Design review of a nanobody against 2-C-methyl-D-erythritol 4-phosphate cytidylyltransferase

The target is bacterial 2-C-methyl-D-erythritol 4-phosphate cytidylyltransferase.

Target sequence: MKITDKFWAIVPAAGTGSRMQADCPKQYLELNNKPVLIHTLERLGTCPGITGVGLGISADDARWPALEFEADWLPCVCDGGAERAETVSNILDEMADIIADRDWVLVHDAARPCVTHAEVISLMQQASRTDGGLLGRPLTDTIKFADDAGNVQRTVPREGLWRAQTPQMFRYAELRSALQKANEAGNSVTDEASAMEQAGIHPLMVEGRPENIKITLPGDIELAEIFMQKQEQQ

Starting nanobody, numbered sequentially along the chain: QVQLQESGGGLVQAGGSLRLSCAASGNTSGIYSMGWYRQAPGKEREFVAAIMRTGFAVYADSVKGRFTISRDNAKNTVYLQMNSLKPEDTAVYYCASRKGKYWGQGTQVTVSS

The predicted pose of the binder on its target:
Amino acid sequence: MKITDKFWAIVPAAGTGSRMQADCPKQYLELNNKPVLIHTLERLGTCPGITGVGLGISADDARWPALEFEADWLPCVCDGGAERAETVSNILDEMADIIADRDWVLVHDAARPCVTHAEVISLMQQASRTDGGLLGRPLTDTIKFADDAGNVQRTVPREGLWRAQTPQMFRYAELRSALQKANEAGNSVTDEASAMEQAGIHPLMVEGRPENIKITLPGDIELAEIFMQKQEQQ
Amino acid sequence: QVQLQESGGGLVQAGGSLRLSCAASGNTSGIYSMGWYRQAPGKEREFVAAIMRTGFAVYADSVKGRFTISRDNAKNTVYLQMNSLKPEDTAVYYCASRKGKYWGQGTQVTVSS
Repeated sequence: MKITDKFWAIVPAAGTGSRMQADCPKQYLELNNKPVLIHTLERLGTCPGITGVGLGISADDARWPALEFEADWLPCVCDGGAERAETVSNILDEMADIIADRDWVLVHDAARPCVTHAEVISLMQQASRTDGGLLGRPLTDTIKFADDAGNVQRTVPREGLWRAQTPQMFRYAELRSALQKANEAGNSVTDEASAMEQAGIHPLMVEGRPENIKITLPGDIELAEIFMQKQEQQ
Repeated sequence: QVQLQESGGGLVQAGGSLRLSCAASGNTSGIYSMGWYRQAPGKEREFVAAIMRTGFAVYADSVKGRFTISRDNAKNTVYLQMNSLKPEDTAVYYCASRKGKYWGQGTQVTVSS
């Protein structure tokens, strides 16, 4: 009956992918004859409960216009910045009139095409009862701390340690404020959750699936194809 | 900078219709969204509707189904078609962009019973 807070997804995709040193950024590598980025956008845009998706790309991105991609659930494609946090902030600014302050924003890596609707829905259901949350997985391997010379100094207890994944979900106004404060303080942030932590918000870890990998290495494309094939069979 | 100018307000009987316009001028090349807010006497300004350059629109629950927002990108103009008006729709209606970074001067809508 009464309006409830909406859920929006945003995808920062202005990175050049320098780690792969390939001819094209990793979000534009092809997976089943379709760019990784398009798979990621479609997973989010077709997820029940997501109102719309915003995309941030490099101002010089010639590949995006060449795709001629349009979707009813993609109201915003805007210029990103030099860093992830700036790209996220730019998307939030461009969508400011359609996203209410209390609405939820899910920030998701462009290079994670295998996220399932079940994971995203689980995150929305669980984290909306809190100040925010993110997908992740508990560590299962023994963790070593090594010095600069590469020699193991100690085994780190893994109890309570998690690998962070995306989406990471926070209220629009609080995420925007946390990113502004981190920028003003000159703080480096690696993900949205770390910016929120610096602002005193401690997000909920929600268990994601092992298939929700980030494509970072050449072999990850083949792995992602296998995961998507298995998801289609289920 | 950006200037926003509303027009189309007036007095109308309950059940009637009005169409508001908001024309944007100045440096509008970076304006992706425009929206409408309203403020009744003694109340806080509240969101009504907004629309992206792509035509993607959102509405407050109180106006959904009765109001339609649209835009003409060539004219940098946004329209609010208000149907089935009720006395509680009486307010000054403001055009805005960037969540209130730019505001128009407002146009009065009065719905008589």

All structures and outcomes here are computed predictions, and none has been measured in a lab.

The first mutant, S33D, is predicted to perform far below the starting design, which remains the baseline. The binder's Ser33, in CDR1, lies against the target's Asp97 and hydrogen-bonds to it. With aspartate there, the nanobody cannot be placed reliably on the target. A larger, negatively charged side chain probably sits badly so close to another carboxylate.

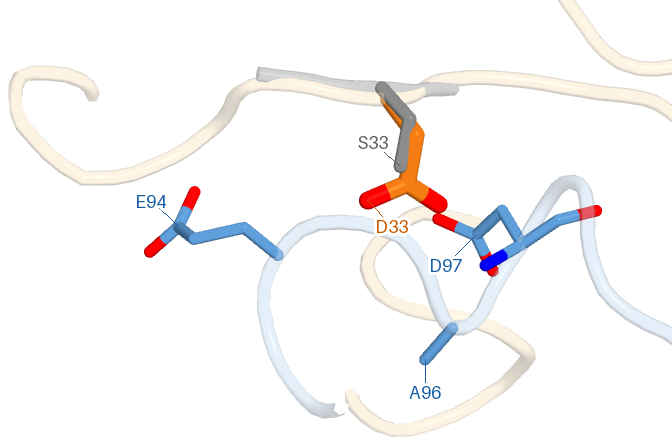
S33D laid onto the baseline's pose, with the old side chain in gray, the new one in orange, and target residues Glu94, Ala96 and Asp97 in blue. Dashes in these pictures mark polar contacts in a single prediction; the text follows the consensus of the predictions, so the two can differ.

Checked in silico, V58F looks like a major downgrade. The binder's Val58, in CDR2, rests on a hydrophobic patch formed by the target's Trp8 and Ile98, whereas the mutant has no convincing binding mode. Phenylalanine is also hydrophobic, so the likely problem is fitting its ring into a space that suits valine.

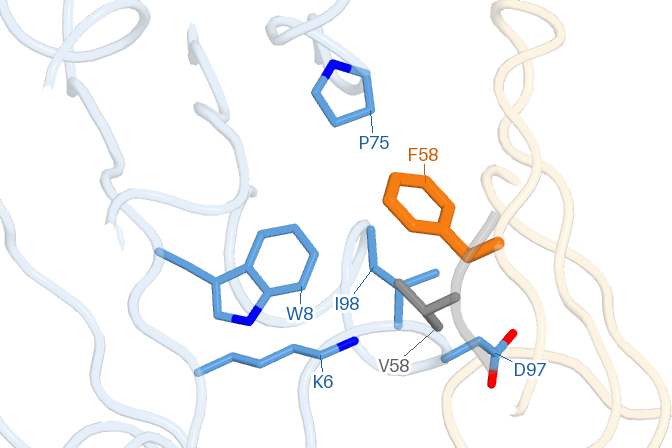
V58F beside the target's Lys6, Trp8, Pro75 and Ile98.

When S33E is modeled, the complex is strongly destabilized. The binder's serine, with its hydrogen bond to the target's Asp97, gives way to a long acidic side chain, and no dependable pose emerges. Glutamate's extra reach apparently does nothing to relieve the crowding and repulsion suspected with aspartate.

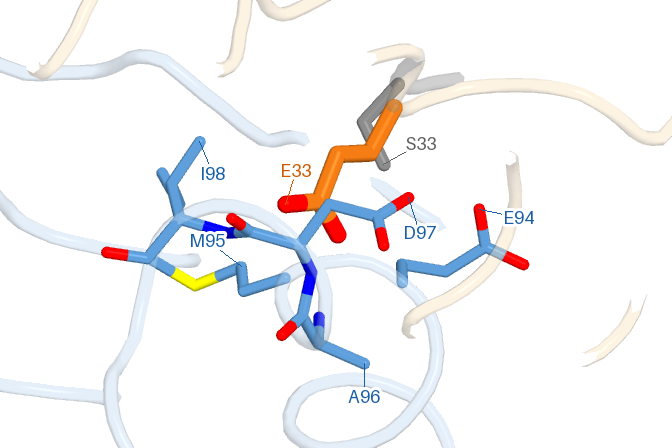
S33E laid onto the baseline's pose, near the target's Glu94, Asp97 and Ile98.

Assessed together, V58G and S97A give a binder predicted to fall far short of the baseline. Glycine removes the side chain that meets the target's Trp8 and Ile98, while alanine replaces a CDR3 serine that only grazes the target's Asp97. The mutant's position on the target is uncertain. Lost hydrophobic packing is the more plausible cause, but the two mutations are not tested separately.

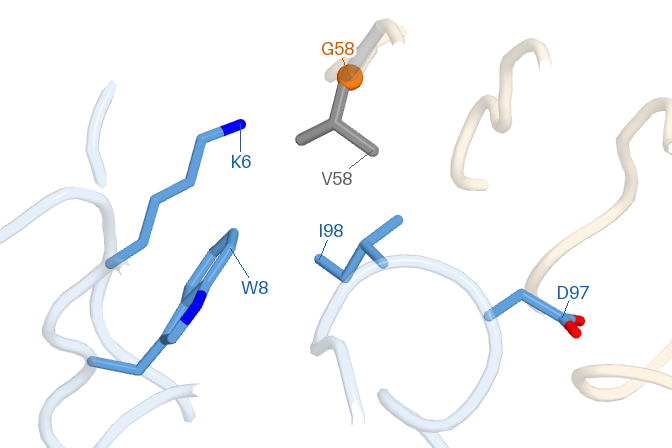
V58G laid onto the baseline's pose, with the target's Lys6, Trp8 and Ile98.

An in silico check of R98N suggests a downgrade. This CDR3 residue hydrogen-bonds to the target's Asp97 through its backbone, and asparagine keeps that bond. The losses appear next door, where the binder's Lys99 gives up its hydrogen bonds to the backbone of the target's Ala96 and Ile99. It also leaves the target's Tyr172 and comes near the like-charged Arg176. Position 98 may therefore influence how its neighbor is seated.

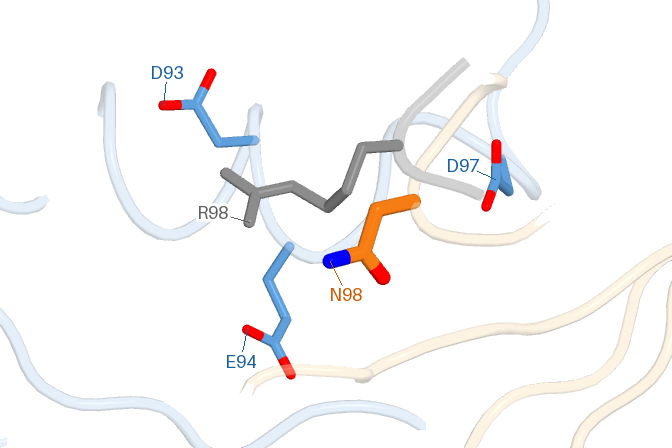
R98N near the target's Asp93, Glu94 and Asp97.

With Y32S, the modeled complex is stabilized, and this mutant becomes the baseline. In CDR1, the binder's Tyr32 simply leans on the target's Glu94. Serine keeps that contact and adds hydrogen bonds to both the side chain and the backbone of Glu94. A hydroxyl held close to the loop seems better placed to reach these polar groups than one at the tip of a ring.

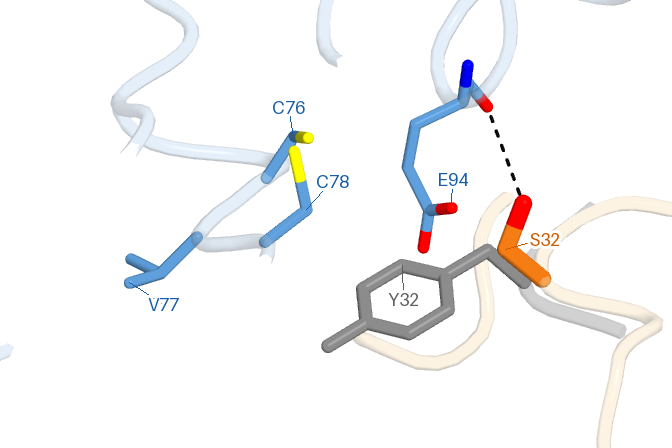
Y32S with the target's Cys76, Val77, Cys78 and Glu94.

On assessment, the S32R mutant is predicted to underperform the new baseline. Arginine stays against the target's Glu94 and forms a salt bridge with it, but loses the hydrogen bonds that serine makes. This suggests that close hydrogen-bond geometry matters more here than opposite charge, and the binder keeps Ser32.

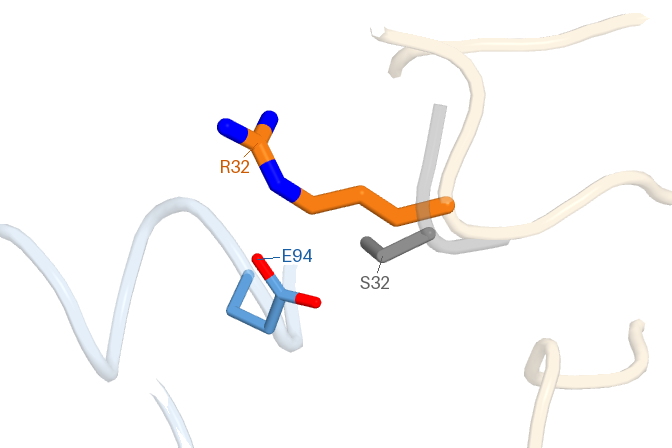
S32R next to the target's Glu94.

In silico, K99F looks like a severe downgrade. The binder's Lys99, in CDR3, forms a salt bridge with the target's Asp101, hydrogen-bonds to the target backbone at Ala96 and Ile99, and lies against Ala96 and Tyr172. Its own backbone bonds to the target's Asp97. The mutant yields no trustworthy pose, probably because a phenyl ring offers neither the charge nor the hydrogen-bond donor of lysine's amino group.

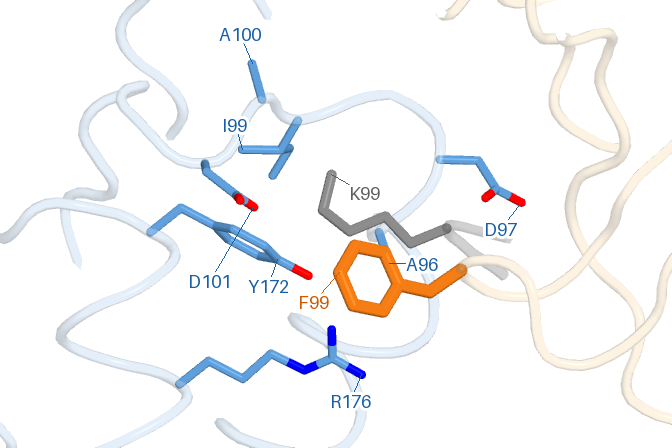
K99F among the target's Ala96, Ile99, Asp101 and Tyr172.

When S97R and R98K are modeled together, the complex is stabilized, and both mutations join the baseline. The binder's Arg97, like the serine before it, hardly reaches the target's Asp97. Lys98 keeps its backbone bond to that aspartate and adds a hydrogen bond to the backbone of the target's Asp93, while the binder's Lys99 now packs against the target's Asp101. CDR3 seems to sit more snugly, although neither mutation can be credited alone.

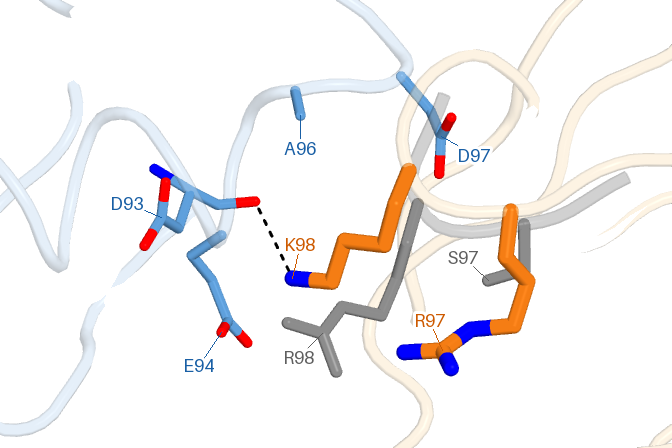
S97R and R98K with the target's Asp93, Glu94, Ala96 and Asp97.

The S33I mutant is predicted to underperform the baseline by a wide margin. Isoleucine puts a branched hydrocarbon where the binder's serine meets the target's Asp97, and no well-defined complex results. Since isoleucine is uncharged, repulsion cannot explain every setback at this position. Added bulk is the likelier common cause.

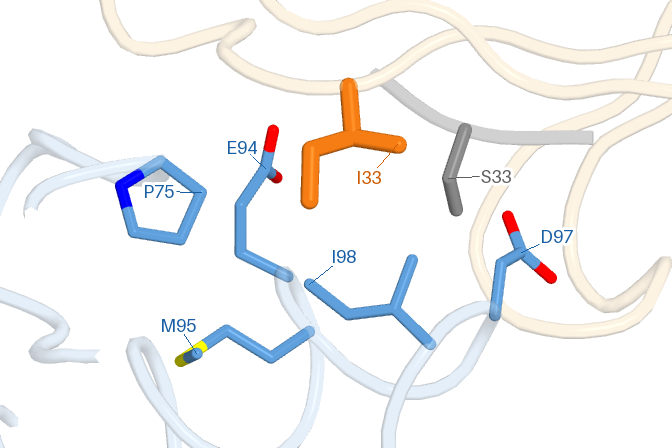
S33I near the target's Pro75, Glu94, Asp97 and Ile98.

Checked computationally, K98D looks like a wash, so the baseline keeps Lys98. Aspartate preserves the backbone bond to the target's Asp97 and trades the hydrogen bond with the target's Asp93 for a salt bridge with its Arg176. Elsewhere, the binder's Ser33 gains a hydrogen bond to the target backbone at Glu94, and its Phe56 slips off the target's Thr51. These gains and losses may cancel, with partners nearby for either charge at position 98.

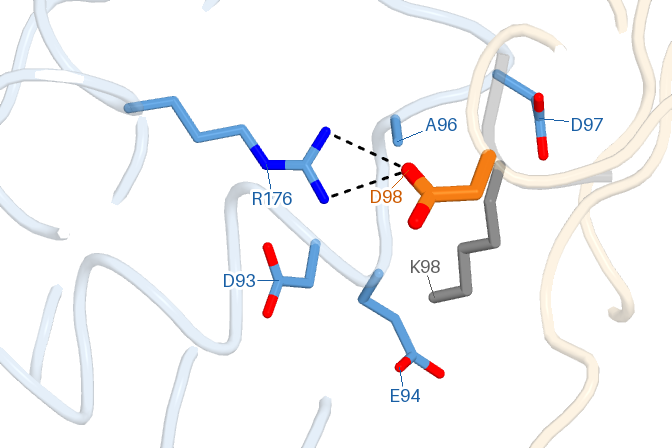
K98D with the target's Asp93, Asp97 and Arg176.

Modeling M52N gives a greatly destabilized complex. In CDR2, the binder's Met52 lies across the target's Pro75 and Ile98. Asparagine exchanges that packing for a hydrogen bond to the Pro75 backbone, and the binder's Ser32 loses its bond to the backbone of the target's Glu94. A polar contact appears to be poor compensation for uncovering this nonpolar surface.

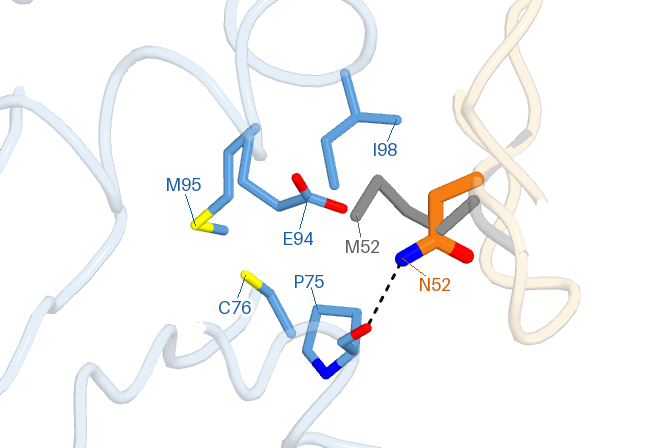
M52N beside the target's Pro75, Glu94, Met95 and Ile98.

Assessed as a pair, S33E and I51V are predicted to underperform the baseline. Glutamate still touches the target's Asp97, but sets a like charge beside it in place of serine's hydrogen bond. Binder position 51, in CDR2, makes no steady target contact with either side chain. The binder's Tyr37 gains a hydrogen bond to Asp97, while its Thr54 loses one to the backbone of the target's Pro75. Glutamate is the likely liability, given its earlier result alone. The contacts do not explain why the drop is smaller this time.

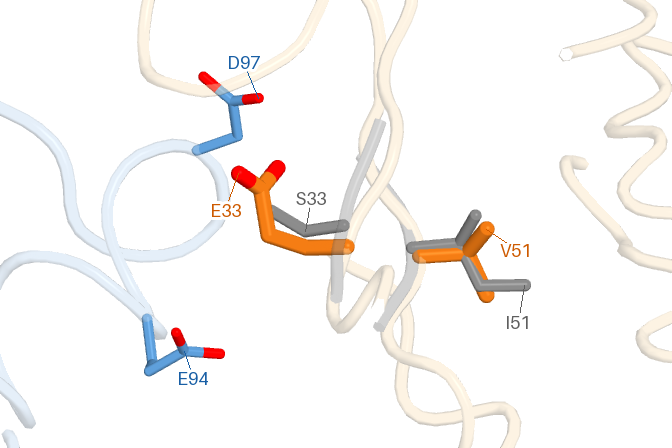
S33E and I51V with the target's Glu94 and Asp97.

Checked in silico, S33G looks like an upgrade, and it is carried into the baseline. Glycine gives up serine's hydrogen bond and packing with the target's Asp97, leaving only a glancing contact, so the contacts alone do not account for the gain. Since aspartate, glutamate and isoleucine all fare poorly, a reasonable inference is that space or backbone freedom is worth more here than the hydrogen bond.

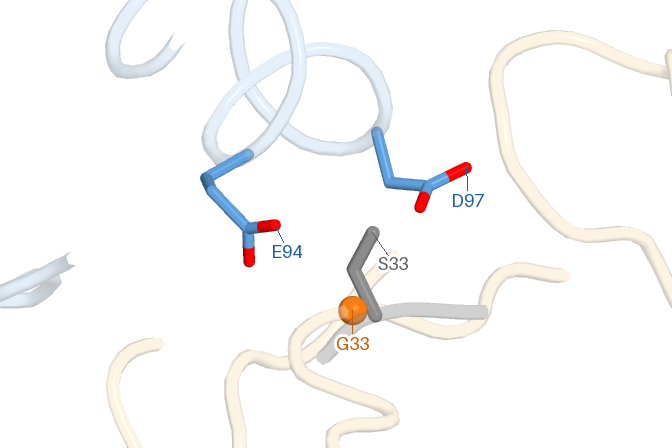
S33G next to the target's Glu94 and Asp97.

When F56Y is modeled, the complex is sharply destabilized. The binder's Phe56, in CDR2, nestles among the target's Trp8, Thr51, Pro75 and Ile98, and tyrosine keeps all of these but Thr51. The binder's Val58 also leaves the target's Trp8, and its Ser32 loses its hydrogen bonds to the target's Glu94. New contacts do not make up for this: the binder's Tyr37 hydrogen-bonds to the target's Asp97, its Met52 meets the target's Met95, and its Arg97 forms a salt bridge with Glu94. The added hydroxyl may fit poorly in this largely nonpolar site and shift the surrounding interface.

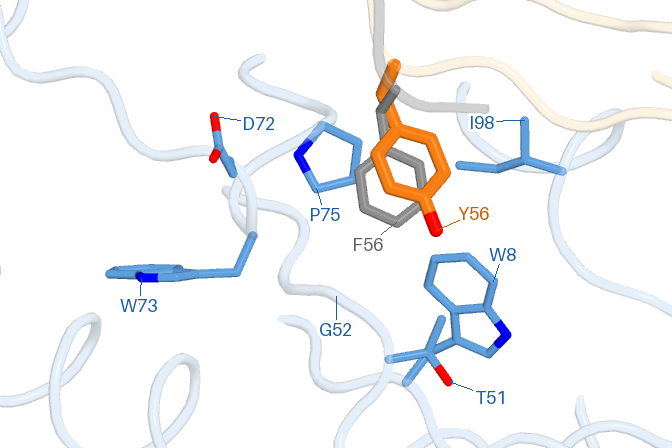
F56Y among the target's Trp8, Thr51, Pro75 and Ile98.

Once assessed, the K98H mutant is predicted to trail the baseline. Histidine retains the backbone bond to the target's Asp97 but loses the hydrogen bond to the backbone of the target's Asp93, perhaps because it lacks lysine's reach. Unlike aspartate at this position, it finds no new partner in return.

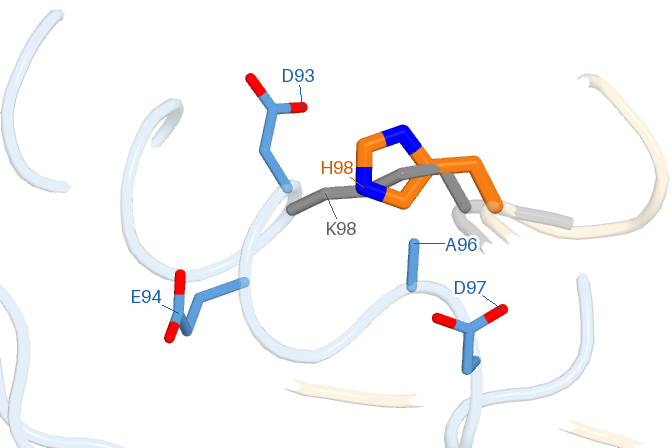
K98H near the target's Asp93, Glu94, Ala96 and Asp97.

The best design overall carries Y32S, S33G, S97R and R98K. It is predicted to be a far better binder than the starting nanobody, and its interface is modeled with confidence.

Final sequence: QVQLQESGGGLVQAGGSLRLSCAASGNTSGISGMGWYRQAPGKEREFVAAIMRTGFAVYADSVKGRFTISRDNAKNTVYLQMNSLKPEDTAVYYCARKKGKYWGQGTQVTVSS

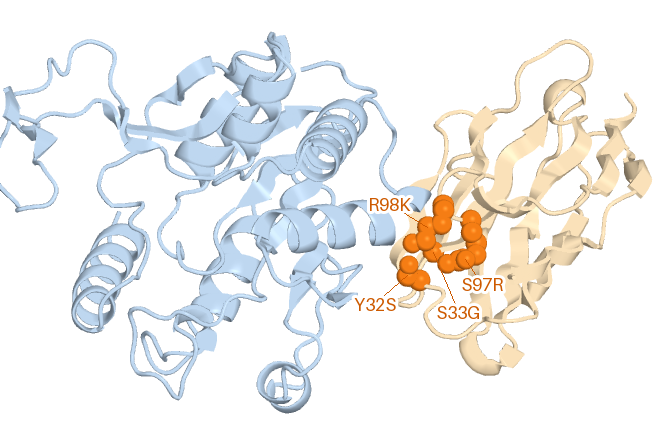
The whole final complex, with the target in pale blue, the binder in pale orange, and the side chains that differ from the start as orange spheres.

The predictions favor a binder that covers the target's hydrophobic patch at Trp8, Pro75 and Ile98 with closely fitting nonpolar side chains. In CDR2 these are Met52, Phe56 and Val58, accompanied by Thr54, which hydrogen-bonds to the backbone of the target's Pro75. Along the target's acidic stretch from Asp93 to Asp101, they favor well-placed hydrogen-bond donors: serine at binder position 32 for Glu94, and lysine at 99 for Asp101 and the nearby backbone. Binder position 33 does best as glycine. The binder's Arg97 and Lys98 are favored as a pair, although aspartate does about as well at 98.

The predictions argue against bulky or acidic side chains at binder position 33, tyrosine or arginine at 32, asparagine or histidine at 98, and phenylalanine at 99. Over the hydrophobic patch, they disfavor adding polarity at 52 or 56, enlarging Val58, and probably removing its side chain as well.